User: The target is the MADF domain-containing protein from Aphididae, and the binder is a 92-residue minibinder.
Target sequence: MKFIHLYEIHEVLWNTIVPEYKNKHARQIALEKICNEMAIENFGVNEAKAKINNMRSAYCQEVKKLIASKHSETGTDSIYKPTVPWFNLMDSFPKSHVI
Starting binder, the first reference: SEEEEEREIDREIEELERQFEDLVEENENGEVDDEDFIERLATLRTRVAMLFRRVIRRGGLGSPSARRLLRIFRRIERHYLRAERREAEENQ

A model of the two together, with the target as the first chain:
């Protein structure tokens, strides 16, 4: 299972509406569970945190590029489209958890 | 339906605004340390960015929701960068 899918399952790490989001211990437990399920040598909590940080930063940068593209108004639908596979999956997180 | 998603987006914006304001206050009061503050700001920033992209796809940058989200996004980034700088200096 890819890391991004495990991240999606552990809502405490990204869903600010769930009660345990504010709980540092609950977030730490979620990270530990992801590491256990990845079962990759030398992939611990620090590596998982770094990967999350990199994905979040890249996601925000791609959104900033999209905003800048719309502001320049080229008048076409050839707006910048992200090419990284995980971007579209992260983009769908809210829809997969709608009540 | 498009109308249900619009209402859900508006509710989420209001909740994110409230969460951001509470988080800033909690950090100022010493209830949330800078390490936790940075992590929770990064999460909020990402949630705002996700909503922003949804709003842009639906109706572009001119909508009230898009403008509200842009304002929150910039406020979160300002706090995030300040806190990140503080944490980096304290951990030297």
């Amino acid at each position: 299972m890819k890391f991004i899918h495990l991240y999606e399952i552990h809502e405490v790490l990204w869903n600010t509406i769930v009660p345990e989001y504010k709980n540092k211990h609950a977030r730490q437990i979620a990270l530990e569970k992801i590491c256990n399920e990845m079962a990759i040598e030398n992939f611990g909590v620090n590596e998982a945190k770094a990967k999350i940080n990199n994905m979040r930063s890249a996601y925000c940068q791609e959104v900033k590029k999209l905003i800048a593209s719309k502001h320049s108004e080229t008048g076409t639908d050839s707006i910048y489209k992200p090419t990284v596979p995980w971007f579209n999956l992260m983009d769908s997180f809210p829809k997969s958890h709608v009540i | 339906s498009e109308e249900e998603e619009e209402r859900e987006i508006d509710r989420e914006i209001e909740e994110l605004e409230r969460q951001f304001e509470d988080l800033v206050e909690e950090n100022e009061n010493g209830e949330v340390d800078d390490e936790d503050f940075i992590e929770r700001l990064a999460t909020l920033r990402t949630r705002v960015a996700m909503l922003f992209r949804r709003v842009i796809r639906r109706g572009g940058l001119g909508s009230p929701s898009a403008r509200r989200l842009l304002r929150i996004f910039r406020r979160i980034e300002r706090h995030y960068l300040r806190a990140e700088r503080r944490e980096a200096e304290e951990n030297q």
The structures are models and the outcomes are predictions of interface quality; no experiment backs either. Trial 1 makes one edit, F52L, in the binder's helix 2. What does trading the aromatic ring for leucine do?

Advisor: F52L is computed to be favorable, so L52 joins the reference. Before the edit, F52 rests against the target's I67, and L52 rests against the same residue. The contact partner doesn't change, only the shape that meets it. A likely reason is that a compact, branched aliphatic side chain suits aliphatic I67 better than a broad, flat ring does.

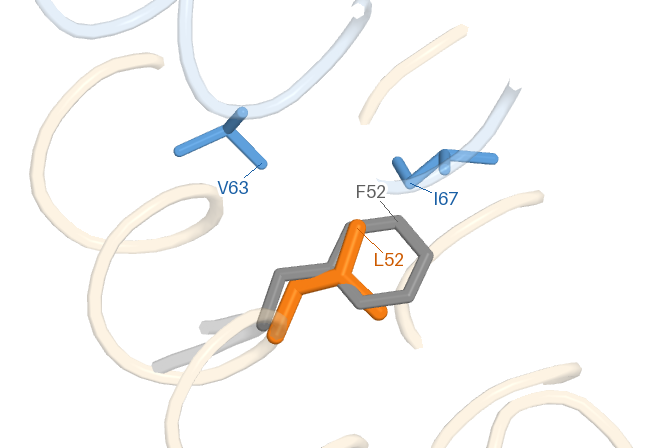
F52L beside the target's V63 and I67, with the old side chain in gray, the new one in orange and the target's residues in blue. In every panel, a dashed line is a polar contact in that particular model; the text follows the consensus of the predictions, so the two can differ.

User: Trial 2 pairs R53E in helix 2 with F73Y in helix 3. The first reverses a charge and the second adds a hydroxyl to a ring. How does the pair fare?

Advisor: The pair is predicted to be neutral, and the reference stays as it was. R53 lies along the target's V63, L66 and F87 and forms a salt bridge with D91. E53 keeps L66 and F87 and gains a hydrogen bond to Y59, but its negative charge now sits near that of D91. Y73 keeps the contacts F73 has, with C60 and K64. Perhaps the new hydrogen bond helps make up for the lost salt bridge, though the pair can't show what either edit does alone.

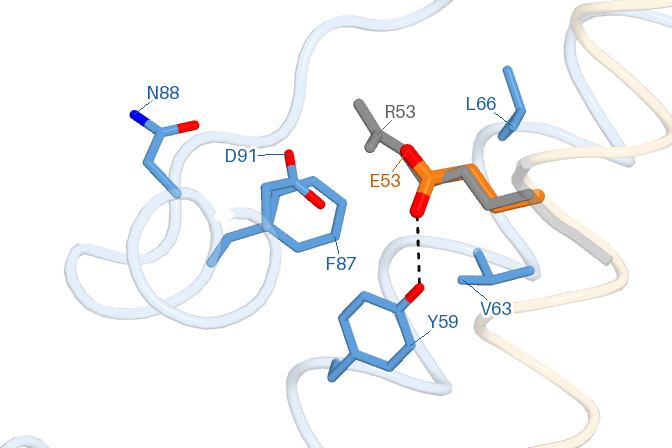
R53E among the target's Y59, V63, L66, F87, N88 and D91.

User: Trial 3 joins R40Q in helix 2 to L70I in helix 3. One removes a positive charge; the other only moves a branch in an aliphatic side chain. What is the result?

Advisor: R40Q/L70I is predicted to be neutral, so neither edit is kept. R40 lies against the target's Y21, with its positive charge close to that of K22. Q40 stays on Y21 and makes a hydrogen bond to K22 instead. The hydrogen bond from the binder's own backbone at position 40 to Y21 survives the change. I70 settles on I67, which L70 only grazes. These look like small improvements, but R53, I56 and L61 each give up a target contact in the same model, which may cancel them.

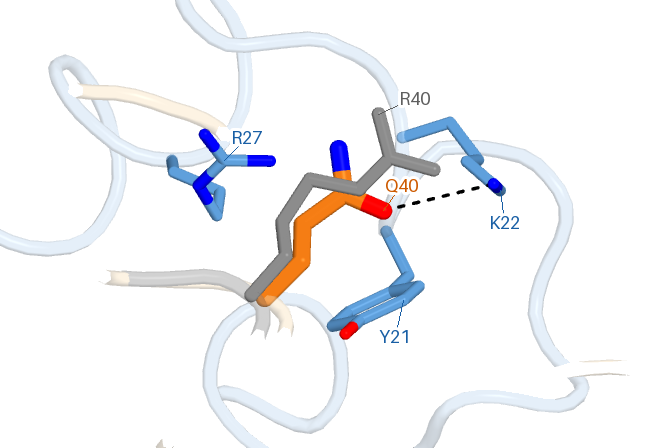
R40Q near the target's Y21, K22 and R27.

User: Trial 4 combines R47E in helix 2 with L61A in the loop that follows it. That is a charge reversal plus a cut from leucine to alanine. Does the reference change?

Advisor: No. R47E/L61A is computed to be unfavorable. In the reference, R47 makes a hydrogen bond to the target's T16, while E47 has only slight contact with W14, N15 and T16. L61 covers I67 and H71, and A61 does little more than brush K70. The likely reason is lost contact at both sites, since alanine is too short to replace leucine's apolar surface. How much of the cost belongs to each edit remains open.

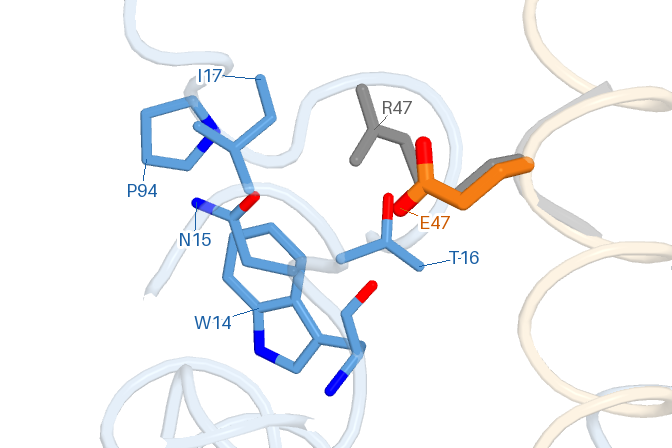
R47E by the target's W14, N15, T16, I17 and P94.

User: Trial 5 makes Q19S in helix 1 together with E39Q in helix 2. Both new residues are polar, but Q19 is shortened and E39 loses its charge. What happens?

Advisor: Q19S/E39Q is predicted to be deleterious, and the reference stands. Q19 makes hydrogen bonds to the target's T16, to both its side chain and its backbone; S19 has no lasting contact with the target. At position 39, a salt bridge with R56 becomes a plain hydrogen bond to the same residue. Losing that charge pairing is a plausible part of the cost, but the trial doesn't separate it from the loss at position 19.

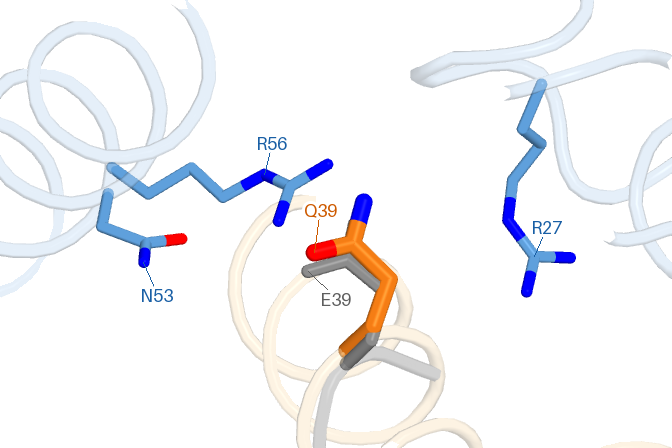
E39Q facing the target's R27, N53 and R56.

User: Trial 6 stays in helix 2 with A42S/A49Q. Two small alanines become polar, and one of them becomes much longer. How does that come out?

Advisor: A42S/A49Q is predicted to be strongly deleterious, so both alanines stay. S42 makes only slight contact with the target's N53 and R56, much as A42 does with R56. A49 sits on Y59 and V63, whereas Q49 lies against C60 and V63. Elsewhere, E39 exchanges its salt bridge with R56 for one with R27, and L44 leaves T16. One possible reason is that a long polar side chain fits poorly on this largely apolar patch, although the two edits are not tested apart.

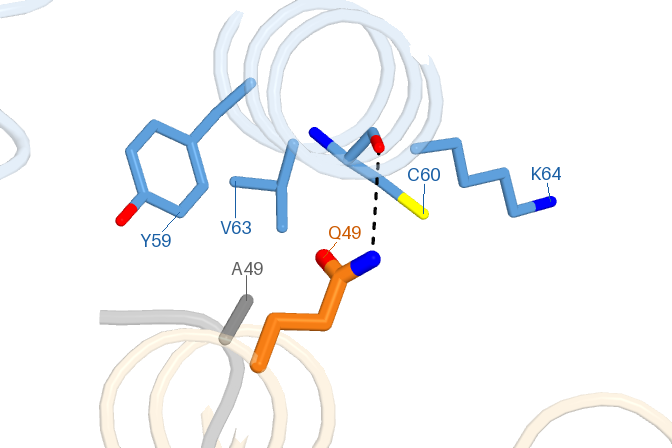
A49Q against the target's Y59, C60, V63 and K64.

User: Trial 7 returns to position 39 with E39D, alongside R45L, also in helix 2. The first keeps the negative charge on a shorter side chain; the second replaces a positive charge with an apolar group. What is predicted?

Advisor: E39D/R45L is predicted to be strongly deleterious, and the reference is unchanged. D39 still forms a salt bridge with the target's R56 and adds one with R27, while L45 rests on C60 just as R45 does. The only contact lost elsewhere is R53 on V63. These contacts don't explain so large a drop, and the pair leaves unclear which edit is responsible. What the trial does show is that having salt bridges at position 39 doesn't guarantee a good prediction.

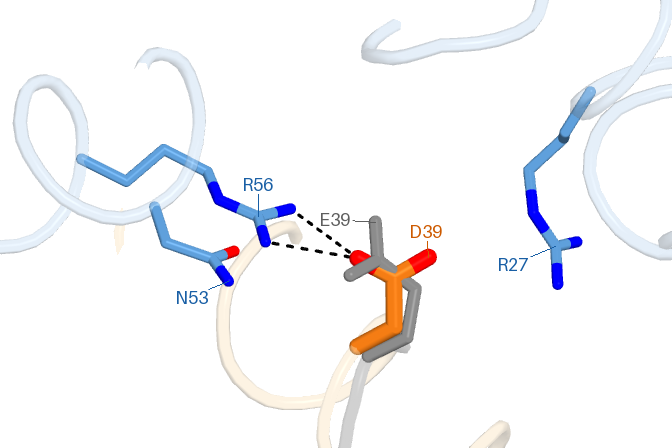
E39D with the target's R27, N53 and R56.

User: Trial 8 tests position 39 by itself. E39M keeps a long side chain but removes the charge. Is that tolerated?

Advisor: No, E39M is computed to be unfavorable, and E39 remains. With a single edit, the result belongs to this position. E39 pairs with the target's R56; M39 lies against Y21 and R27 instead. Position 40's backbone hydrogen bond to Y21 also disappears, as do the contacts of Q19 and L44 with T16. The likely reason is charge: methionine can touch an arginine but can't neutralize it.

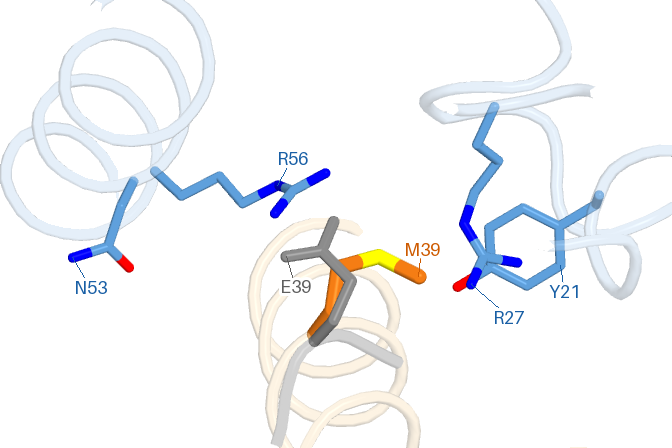
E39M near the target's Y21, R27, N53 and R56.

User: Trial 9 pairs L44R with R47F in helix 2, so an apolar residue becomes charged and a charged one becomes aromatic. What does the model say?

Advisor: L44R/R47F is predicted to be deleterious, and the reference holds. R44 stays on the target's T16, where L44 also sits. F47 gives up the hydrogen bond to T16 but covers W14, T16 and P94, so it touches more of the target than R47 does. Meanwhile, Q19 loses its hydrogen bond to the backbone of T16. More contact isn't better here, perhaps because the ring can't replace the lost hydrogen bonding, but L44R may share the blame.

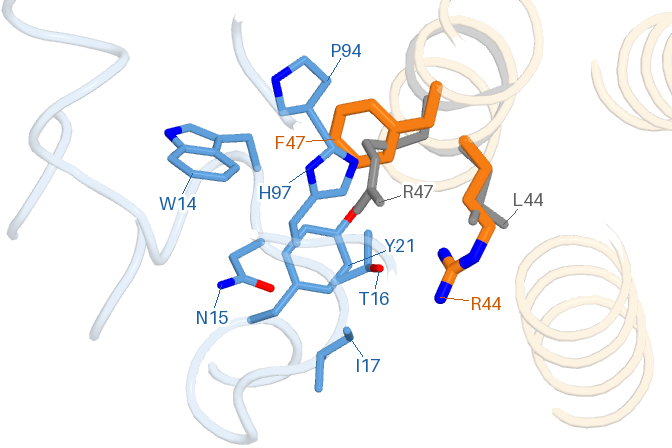
R47F and L44R around the target's W14, N15, T16, I17, Y21, P94 and H97.

User: Trial 10 makes T46L/R47N, two neighbors in helix 2. Position 46 becomes larger and apolar, and position 47 becomes smaller and neutral but stays polar. Where does that lead?

Advisor: T46L/R47N is computed to be favorable, so both edits enter the reference. T46 sits on the target's R56; L46 keeps that contact and reaches Y59 as well. The side chain of R47 makes a hydrogen bond to T16, while that of N47 makes one to the backbone of W14. A49 and R53 both lose V63, so the gain comes despite some losses. The added apolar contact with Y59 is a likely contributor, but the trial can't divide the credit between the two edits.

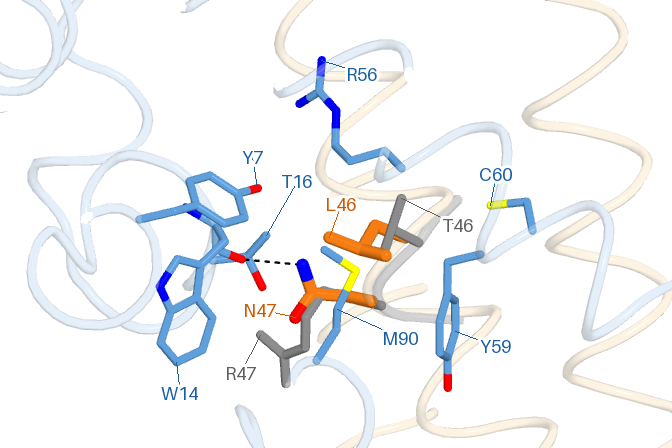
T46L and R47N beside the target's Y7, W14, T16, R56, Y59, C60 and M90.

User: Trial 11 goes back to position 52 with L52I. The side chain keeps its size and greasy character, and only the branching moves. Does it matter?

Advisor: L52I is predicted to be neutral, so L52 stays. L52 rests on the target's I67, and I52 rests on both I67 and V63. L70 also gains contact with I67. Since both residues are aliphatic and equal in size, this patch probably accepts either one, and the extra contact brings no predicted gain.

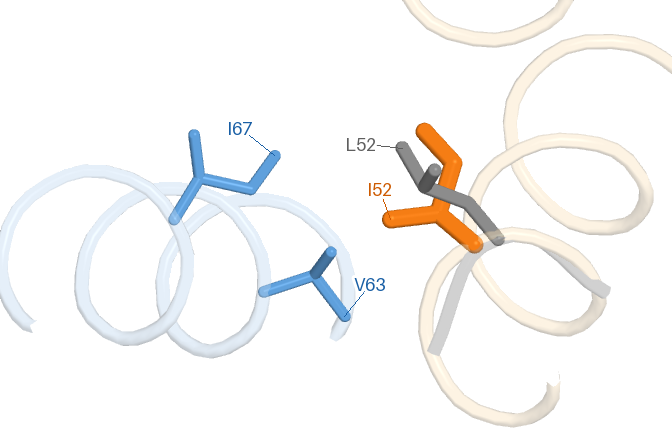
L52I over the target's V63 and I67.

User: Trial 12 is A42G, again in helix 2, which removes a single methyl group. What is its effect?

Advisor: A42G is predicted to be neutral, and the reference keeps A42. Both alanine and glycine only skim the target's R56. Around the edit, position 40 regains its backbone hydrogen bond to Y21, and Y80 forms one to N53, yet the prediction doesn't improve. The simplest reading is that position 42 has little side-chain contact to lose.

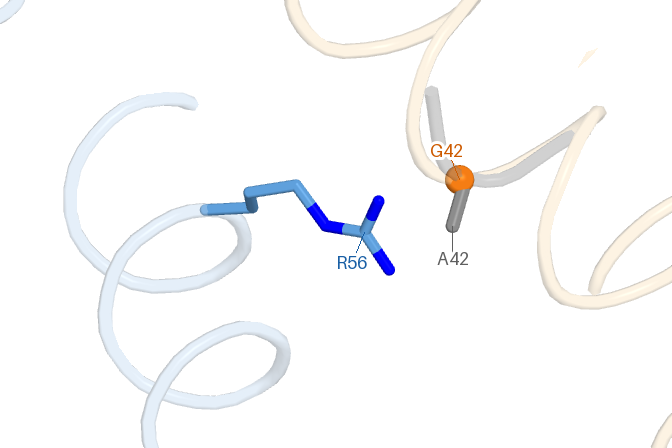
A42G next to the target's R56.

User: Trial 13 makes two edits in helix 3, F73I and Y80S. Both remove an aromatic ring. How does the interface respond?

Advisor: F73I/Y80S is predicted to be neutral, so both rings stay in the reference. F73 covers the target's C60 and K64, while I73 keeps only C60. Y80 has slight contact with N53, and S80 has none that lasts. In exchange, L52 reaches V63 and L70 reaches I67. Those gains may balance the losses, which suggests that neither ring is essential to the prediction.

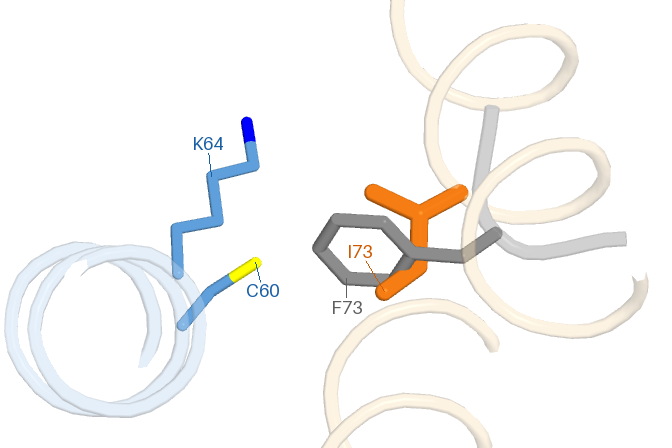
F73I near the target's C60 and K64.

User: Trial 14 combines D36E with M50F, both in helix 2. An acid gains length, and a flexible side chain becomes an aromatic ring. What is the outcome?

Advisor: D36E/M50F is computed to be favorable, and the reference takes up both. E36 keeps what D36 has, contact with the target's K24 and a salt bridge with R27. The larger change is at position 50. M50 touches Y59 and P94, while F50 touches W14, Y59, M90, F93 and P94. A broad ring probably suits this aromatic and apolar pocket better than methionine does. D33 loses its salt bridge with K24, and since the edits come together, M50F can't be given all the credit.

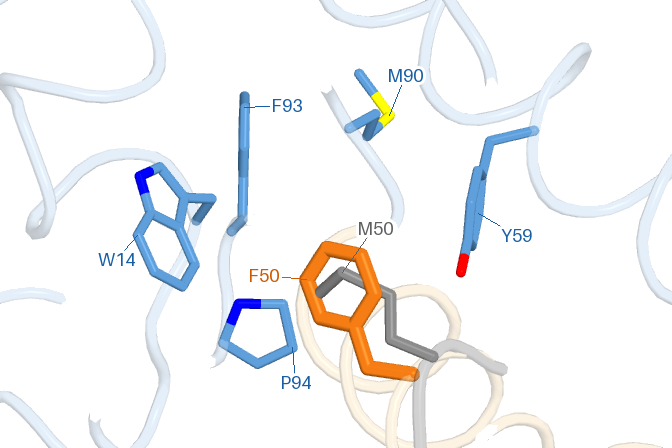
M50F among the target's W14, Y59, M90, F93 and P94.

User: Trial 15 pairs L16I in helix 1 with E36Q in helix 2. Position 36 keeps its new length but loses its charge. Does the prediction move?

Advisor: It doesn't; L16I/E36Q is predicted to be neutral, and L16 and E36 stay. L16 only grazes the target's T16, and I16 loses even that. Q36 still lies on K24 but no longer has the salt bridge with R27. That charge pair may therefore add little to the prediction, unless L16I hides its loss.

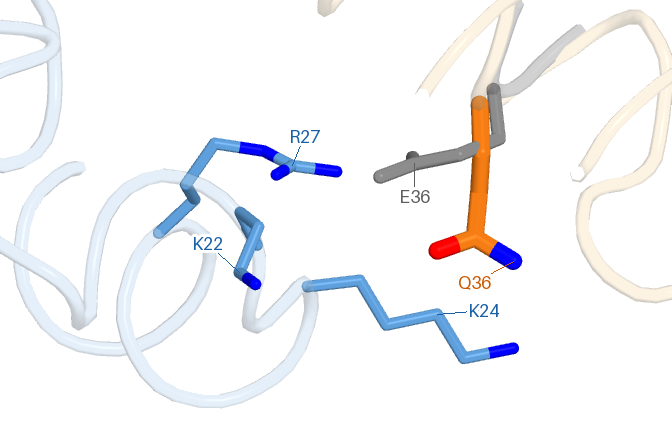
E36Q close to the target's K22, K24 and R27.

User: Trial 16 is Q19L alone, in helix 1. A polar side chain becomes an apolar one of similar size. What does that cost or gain?

Advisor: Neither, as far as the model can tell: Q19L is predicted to be neutral, and Q19 is retained. Q19 makes hydrogen bonds to the side chain and backbone of the target's T16. L19 has only faint contact with T16, Y21 and K22, and R40, T43 and L44 each lose a contact nearby. The contacts alone would suggest a penalty, and they don't explain why none appears.

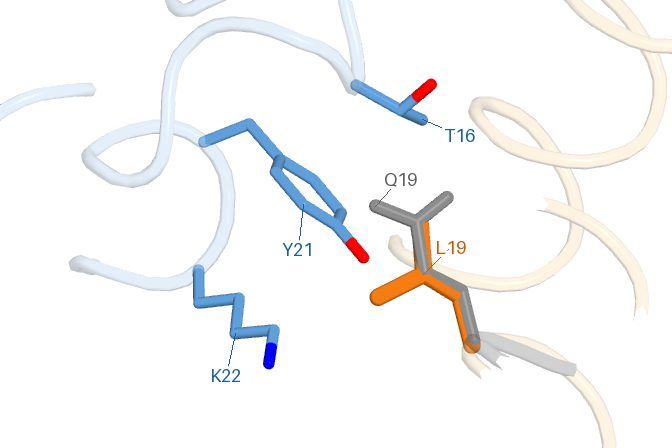
Q19L by the target's T16, Y21 and K22.

User: Trial 17 joins E12L in helix 1 to A49I in helix 2. Both edits add apolar character. What is predicted?

Advisor: E12L/A49I is predicted to be neutral, so neither edit is carried forward. E12 has no lasting contact with the target, and L12 only skims I17. A49 sits on Y59, while I49 spreads over Y59, C60 and V63. At the same time, R40 leaves Y21, T43 leaves T16 and R53 leaves L66. The added apolar contact may simply be offset by these losses.

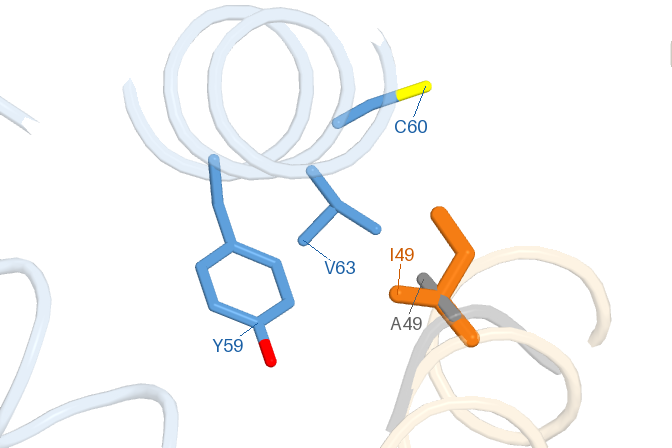
A49I on the target's Y59, C60 and V63.

User: Which design is the overall best, and how does it compare with the start?

Advisor: It is the reference set in trial 14, which carries F52L, T46L, R47N, D36E and M50F. Against the starting binder, the combined change is computed to be strongly favorable.
Final binder: SEEEEEREIDREIEELERQFEDLVEENENGEVDDEEFIERLATLRLNVAFLLRRVIRRGGLGSPSARRLLRIFRRIERHYLRAERREAEENQ

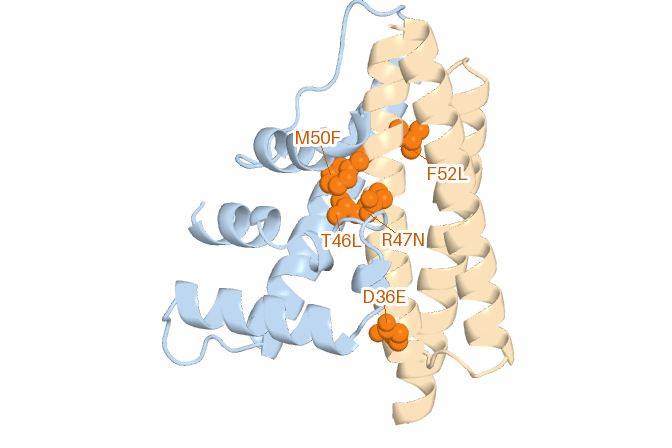
The whole final complex, with the target in pale blue, the binder in pale orange and the side chains that differ from the start (positions 36, 46, 47, 50 and 52) as orange spheres.

User: What, then, does this target want from a binder?

Advisor: The predictions favor a binder whose helix 2 carries most of the interface, with apolar side chains at its center and selected polar ones around them. At position 50, they favor a broad aromatic ring against the target's W14, Y59, M90, F93 and P94. At position 46, they favor leucine over R56 and Y59. Both lessons come from paired edits, so they are likely rather than proven within the model. Position 52 is clearer: leucine is favored over phenylalanine against I67, and isoleucine does as well as leucine.

Position 39 should stay glutamate, facing R56. Methionine alone is unfavorable there, and glutamine and aspartate both appear in losing pairs, so neither similar length nor negative charge is clearly enough. At position 47, asparagine, with its hydrogen bond to the backbone of W14, is in a favorable pair, while glutamate and phenylalanine are in unfavorable ones.

Position 49 is best kept small or apolar: isoleucine is tolerated in its pair, whereas glutamine belongs to a strongly unfavorable one. Caution also applies to shortening L61, placing a charge at position 44 or removing the one at position 45, though none of these is tested alone. Positions 19 and 42 have more freedom, since Q19L and A42G are each neutral alone. Positions 36, 40, 53 and 73 also seem flexible, but only from neutral pairs, where one effect could mask another. Finally, extra contacts or salt bridges are not a goal in themselves, because several edits gain them without any predicted benefit.